# Side-chain swaps in a nanobody against a Corynebacterium DUF4926 protein

A phenylalanine near the N terminus was the only aromatic residue in the site studied on the target, a DUF4926 domain-containing protein from Corynebacterium. The rest of the site spanned strands and loops rich in aliphatic and acidic side chains. All structures and binding outcomes described here were computed, not measured.

Target sequence: MPFNLFQTVRLTTDIPADESIDPPEPALSAGTTGTVVDLLDGTAYLVEFADDQGRTIALPALTEDQITRA

Starting nanobody (VHH) sequence: DVQLVESGGGLVQPGGSLRLSCAYSGSISSIVLMDWYRQAPGKERELVAGIWALKPIPADSTNYADSVKGRFTISRDSAKNTVYLQMNSLKPEDTAVYYCNARVLRSLKTYGYWGQGTQVTVSS

Predicted complex (target, then binder):
Amino acid sequence: MPFNLFQTVRLTTDIPADESIDPPEPALSAGTTGTVVDLLDGTAYLVEFADDQGRTIALPALTEDQITRA
Amino acid sequence: DVQLVESGGGLVQPGGSLRLSCAYSGSISSIVLMDWYRQAPGKERELVAGIWALKPIPADSTNYADSVKGRFTISRDSAKNTVYLQMNSLKPEDTAVYYCNARVLRSLKTYGYWGQGTQVTVSS
């Protein structure tokens, strides 16, 4: 596993907005940093992206090719 | 599907305390994060406190809005499927409808579920 719990990671690709969920998640640009908060069956990572006040703005499940070391 | 029911709201004097409860049920094993939000009349819903429900994460991984730090405490009792918000040193500006929110991971996407809310009124 290349990434660990609570590791800071950076997006390698853009993630489109998701308005199909409530609350909706905004688009995220490549290079945006987030924090690994769960290891999902060894195939994906749950990654938190938060605003400057610590509010979670997105919580996507991302594969290892969608993130890199920050 | 996750269902959330808030309780414990009411009328309290400034400086008083209340304990809110959020009972959760349904497909609860997929819950990853539980939050309390509040909404005062004419304002947007704002985050108050959050607690991570991830396992095997051992720590009490919580966060708080600056306006409530030191006064409010979020906690979780997994045996009772309940999240609590202990609110101490209440002020009139804490008056709002308080909502419980659960973020659920399903099919590589996270979804939010909301309760109906419970009214907290801090007034002389």

Residues are numbered sequentially along each chain, not by an antibody scheme, and belong to the binder unless labelled as the target's. Each design was made from, and compared with, the best one so far, called the reference.

## CDR1, CDR2 and the target's strands

The first design introduced M34V and was predicted to bind the target more readily. Neither methionine nor valine at this CDR1 position kept a contact with the target, so the contacts did not explain the gain, although an effect on loop shape was possible. M34V entered the reference.

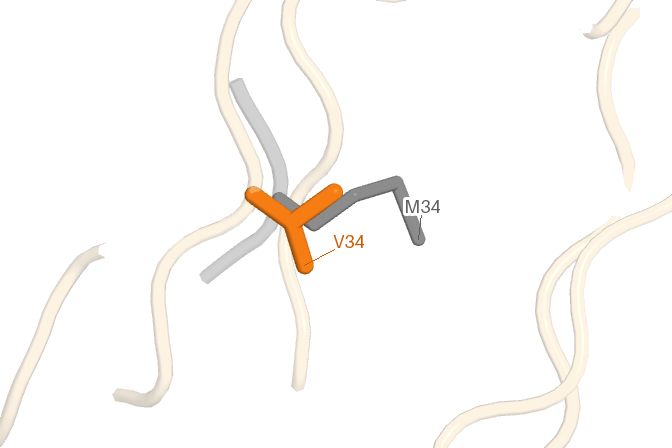
M34V, with the old side chain gray and the new one orange; target residues, blue in these close-ups, are too distant to appear here. The close-ups each come from a single predicted structure, whose polar contacts are dashed; a bond that most other predictions lack is treated as absent in the text.

The design combining L54F, L105D and Y113K was predicted to lower affinity sharply. In the reference, L54 in CDR2 had rested on target V37, while in CDR3 L105 had lain against target L40 and Y113 had grazed target D22. The variant could not be placed reliably and was dropped. A carboxylate facing a leucine was a plausible liability, but no swap was isolated.

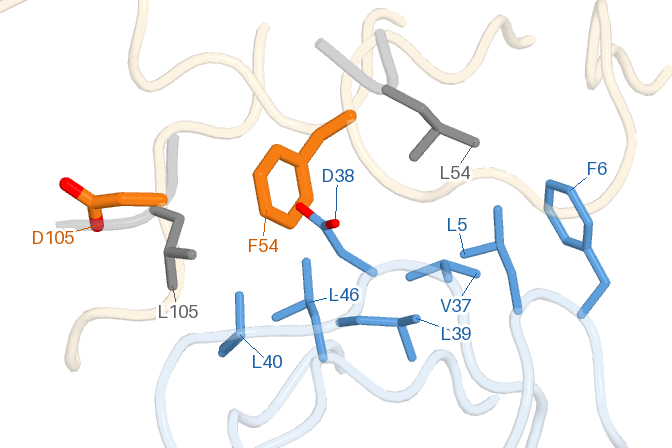
L54F and L105D laid onto the earlier pose, near target V37, D38, L40 and L46.

Carrying L33K, P56D, S107D and G112A, the binder improved on the reference in predicted binding. In CDR1, L33 had only brushed target T56, whereas K33 hydrogen-bonded to it and formed a salt bridge with target E48. D56 in CDR2 came near the like-charged target D38. In CDR3, position 107 stayed out of contact and A112 lightly touched target I21 and D22, while nearby W114 gained a hydrogen bond to the target D22 backbone. The lysine's charge pairing offered a likely but unproven explanation, and all four swaps were kept.

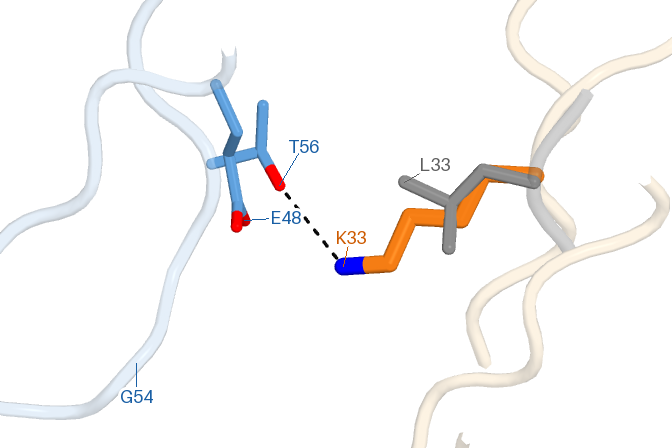
L33K with target E48, G54 and T56.

For S30Y, the computed verdict on binding was neutral. Unlike serine, the CDR1 tyrosine reached target D38, packing against it and forming a hydrogen bond. However, K33 lost its salt bridge, L54 shifted from target D38 to target F6, and L108 left target A61. Gains and losses may have cancelled, and the reference stood.

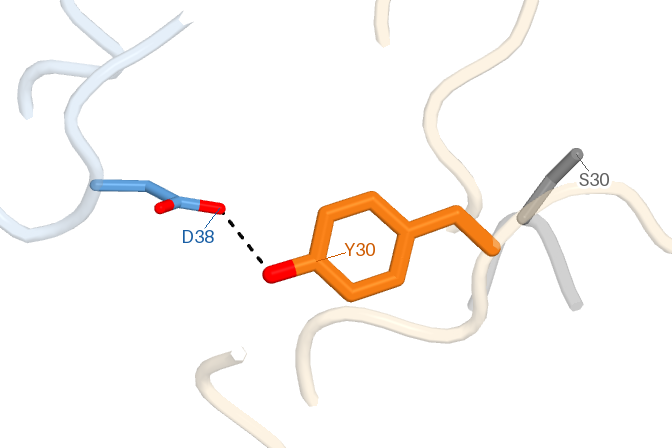
S30Y with target D38.

As for S30Y together with D35T and W52F, the binder ended up with better predicted binding. Y30 again hydrogen-bonded to target D38, and position 35 in CDR1 remained out of contact. In CDR2, W52 had covered target V37, E48 and L59, whereas the smaller F52 lay on target V37. V32 gained packing on target L59 and K109 on target I21, while R103 lost its hold on target T56. Since S30Y alone had been neutral, the gain probably required at least one of the other swaps. All three were carried forward.

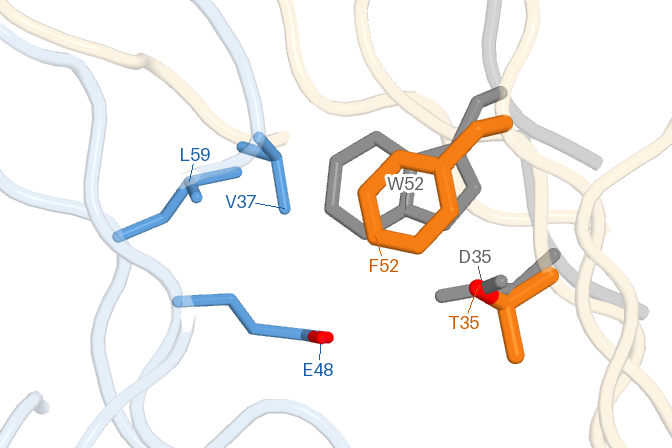
W52F and D35T with target V37, E48 and L59.

## CDR2, CDR3 and the target's hydrophobic side chains

With T110F, the binder was predicted to engage the target far less readily. T110 in CDR3 had nestled against target L46 and L59 and hydrogen-bonded to the latter's backbone. Phenylalanine, much larger and without a hydroxyl, probably could not fill that dual role. The design gave no trustworthy model of the complex and was discarded.

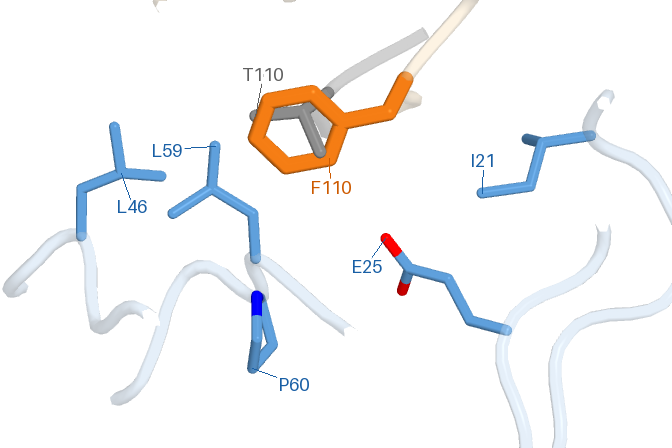
T110F with target I21, E25, L46, L59 and P60.

The I57S design was computed to be strongly affinity-lowering. I57 in CDR2 had packed against the ring of target F6, whereas serine merely grazed target L5. Losing this hydrophobic contact appeared to outweigh any relief from D56 moving away from target D38. Isoleucine was retained.

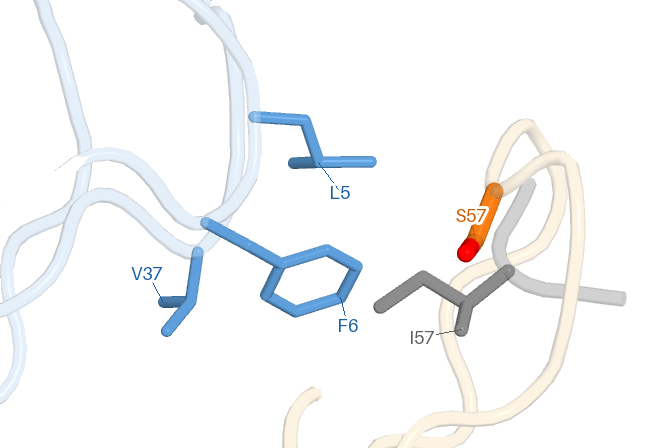
I57S with target L5, F6 and V37.

Carrying I28F, A53V and R106I, the binder was essentially unchanged in predicted binding. These positions, in CDR1, CDR2 and CDR3 respectively, had no lasting contact with the target before or after. F52 picked up packing on target E48 without evident benefit, and the swaps were not adopted.

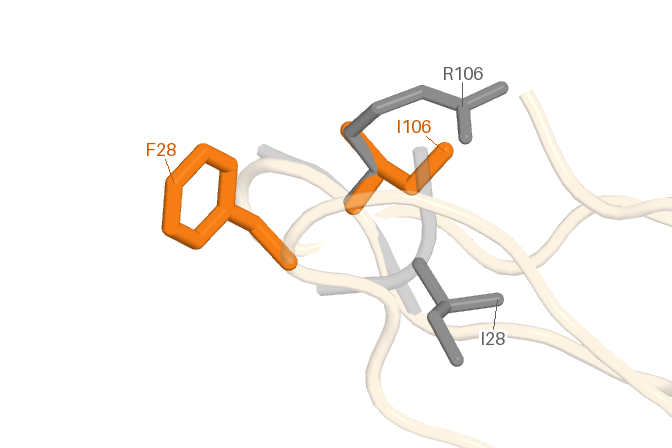
I28F and R106I, with no target residue near enough to be drawn.

For F52W, L54Y, I57L and L105M together, the modelled binding verdict was highly unfavorable. W52 spread over target V37, E48 and L59, Y54 lay on target V37 instead of D38, and L57 lay on target L5 instead of F6. M105 kept target L40 and added target L46. A112 gained a backbone hydrogen bond to target D22, but W114 lost its contacts with target D22 and P23. Broader packing did not rescue the design, and the cost could not be assigned to one swap. None was kept.

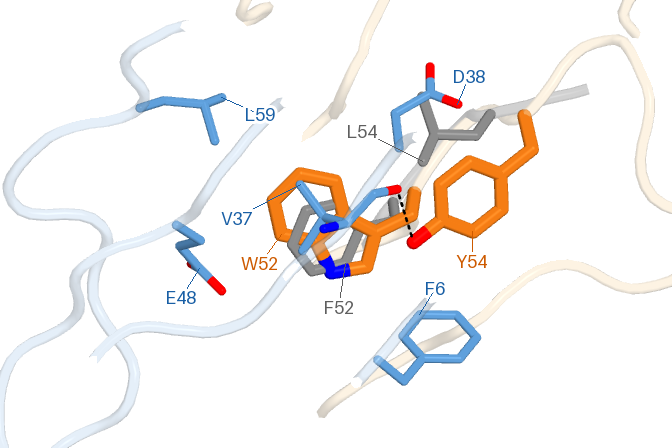
F52W and L54Y with target F6, V37, D38, E48 and L59.

As for F52V, I57M, K109R and T110S, the binder ended up far worse in predicted binding. V52 scarcely reached target V37, while M57 touched target L5 and F6. In CDR3, R109 preserved the lysine's contacts with target D18, S20 and I21. S110 hydrogen-bonded to target E25 but gave up target L46 and the bond to the target L59 backbone. A112 also took over contacts with target D22 and P23 from W114. Reduced packing at 52 and 110 was a plausible cause, and the reference stayed.

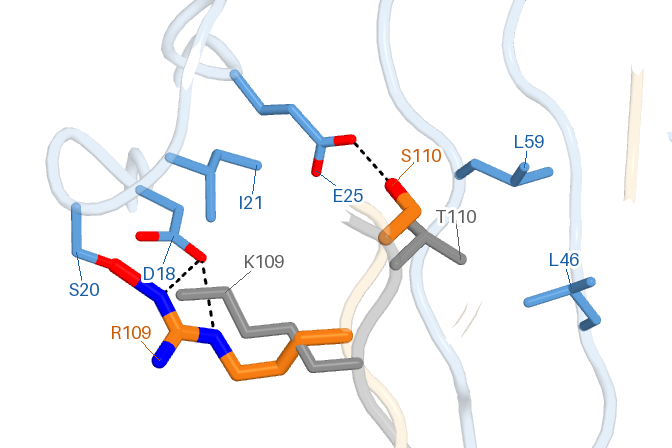
T110S and K109R with target D18, S20, I21, E25, L46 and L59.

With F52I alone, the binder was expected to bind far less readily. Isoleucine still met target V37, but its neighbors rearranged: L54 moved from target D38 to target F6, I57 added target L5, and D56 drew away from target D38. A branched aliphatic chain apparently could not replace the flat ring in seating CDR2, and F52 remained.

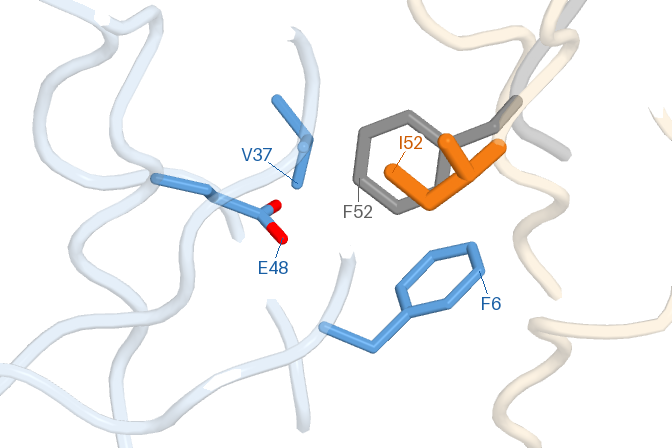
F52I with target F6, V37 and E48.

The L108R design was predicted to preserve affinity. This CDR3 position exchanged nonpolar packing on target A61 for a salt bridge with target D41, and D56 again moved away from target D38. The position seemed able to use either kind of partner, but the reference kept its leucine.

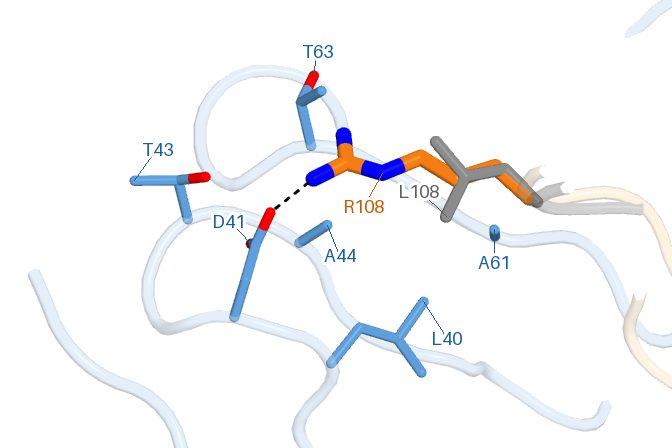
L108R with target L40, D41 and A61.

Carrying F52Y, I57T and L108I, the binder was impaired in modelled binding. Y52 lay against target F6 and V37 and hydrogen-bonded to target E48. Framework residues E44 and R45 gained polar contacts with target R55, and L54 reached target L5. However, T57 left target F6, and I108 only skimmed target A61. The lost hydrophobic packing may have outweighed the new contacts, in line with I57S. The design was set aside.

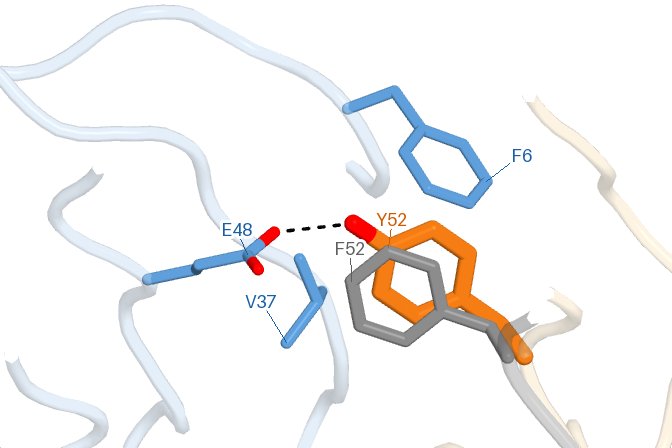
F52Y with target F6, V37 and E48.

For I28F, Y30S and I57L, the predicted effect on binding was unfavorable. Position 28 stayed clear of the target, the return to S30 removed the hydrogen bond to target D38, and L57 failed to hold target F6. L105 and L108 also lost their packing. The result suggested that shape mattered at 57 as well as hydrophobicity, although I57L was not tested alone. The reference was unchanged.

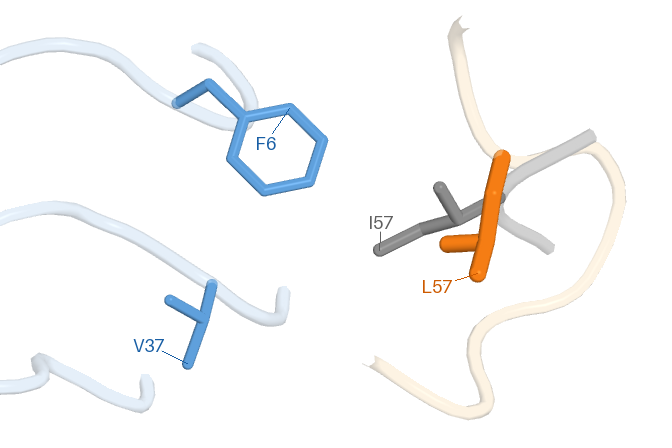
I57L with target F6 and V37.

## The target's loops and the CDR2 face

As for A112K, the binder ended up with much worse computed binding. The CDR3 alanine had only brushed target I21 and D22, whereas lysine packed against target I21 and P23 and hydrogen-bonded to the latter's backbone. F52 also gained contact with target E48. These additions did not explain the loss, though a long side chain may have been hard to accommodate beside this loop. Alanine was kept.

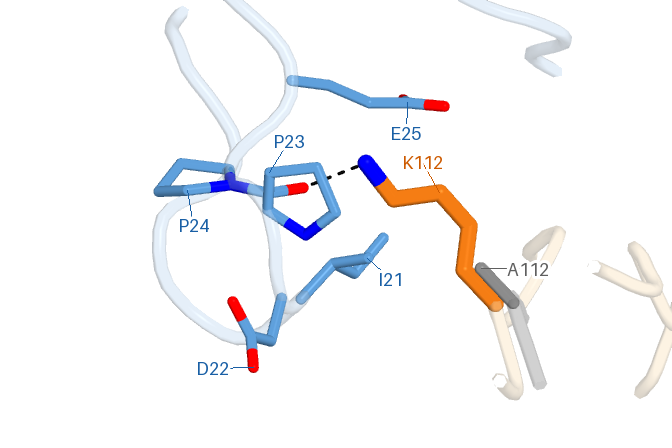
A112K with the target loop from I21 to E25.

With K55E, the binder was predicted to bind more readily. Neither residue at this CDR2 position made a persistent contact with the target. In the framework, D66 gained packing on target Q53 while Y37 lost it on target R55. A benefit from added negative charge was not obvious against an acidic site, so the effect was presumably indirect. This design became the reference.

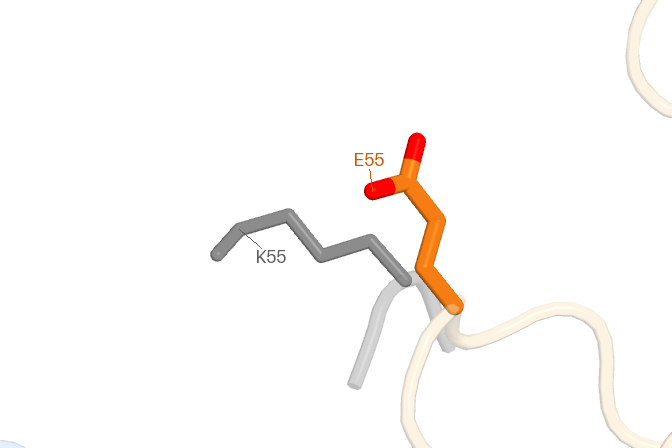
K55E, with no target residue near enough to be drawn.

The single swap F52W was predicted to reduce affinity greatly. Tryptophan kept the phenylalanine's contacts with target V37 and E48 and extended to target L59, and L108 gained target L40. However, V32 lost target L59, and framework residues L47 and N63 lost their contacts with target Q53. The larger ring may have displaced these other contacts, which would fit a contribution from W52F to the earlier gain. F52 was retained.

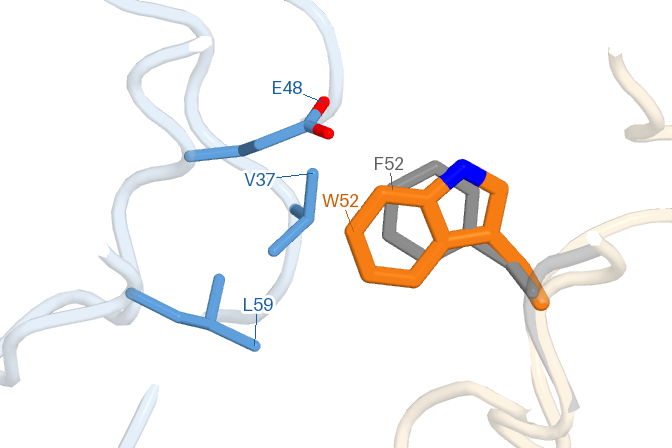
F52W with target V37, E48 and L59.

Carrying A112N, the binder fell below the reference in predicted binding. Asparagine replaced alanine's glancing contact with a hydrogen bond to the target D22 backbone, but W114 stopped packing against that residue. As with lysine, a larger polar side chain added contact yet fared worse, suggesting limited room. The swap was not kept.

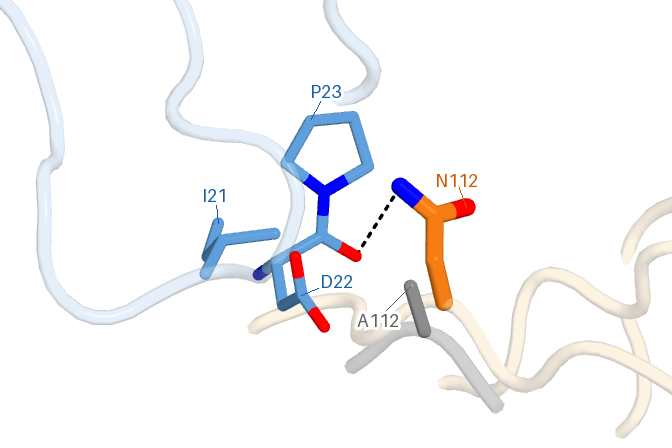
A112N with target I21, D22 and P23.

## The interface as a whole

The best design was the reference established by K55E. It carried S30Y, L33K, M34V, D35T, W52F, K55E, P56D, S107D and G112A. Its interface was modelled with confidence, and its predicted binding was far better than that of the starting nanobody.

Final sequence: DVQLVESGGGLVQPGGSLRLSCAYSGSISYIVKVTWYRQAPGKERELVAGIFALEDIPADSTNYADSVKGRFTISRDSAKNTVYLQMNSLKPEDTAVYYCNARVLRDLKTYAYWGQGTQVTVSS

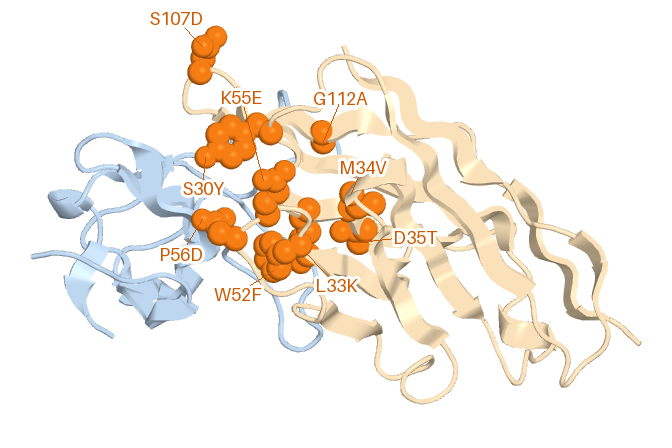
The whole final complex, with the target pale blue, the binder pale orange and the side chains that differ from the start as orange spheres.

The predictions favored closely fitted side chains on the target's hydrophobic surface. Single swaps supported phenylalanine at 52 over target V37, isoleucine at 57 against target F6, and threonine at 110, which combined packing on target L46 and L59 with a hydrogen bond to the target backbone. They also favored a small residue at 112, beside the target loop held by W114. V32, L105 and L108 supplied further aliphatic packing, although 108 also accepted arginine.

Around these contacts, the favored design met the target's acidic residues with cations and hydrogen-bond donors: K33 with target E48, R103 with target E25, K109 with target D18, and Y30 with target D38. Framework residues L47, N63 and D66 held the target loop from Q53 to R55. These pairings appeared in the model without being shown to help individually, whereas V34 and E55 each helped without steady contact.

The predictions argued against tryptophan or isoleucine at 52, swaps at 57 that gave up target F6, a bulky ring at 110, and larger polar residues at 112. An added hydrogen bond or wider packing was often not enough, and the predictions generally favored keeping the fit of the neighboring residues intact.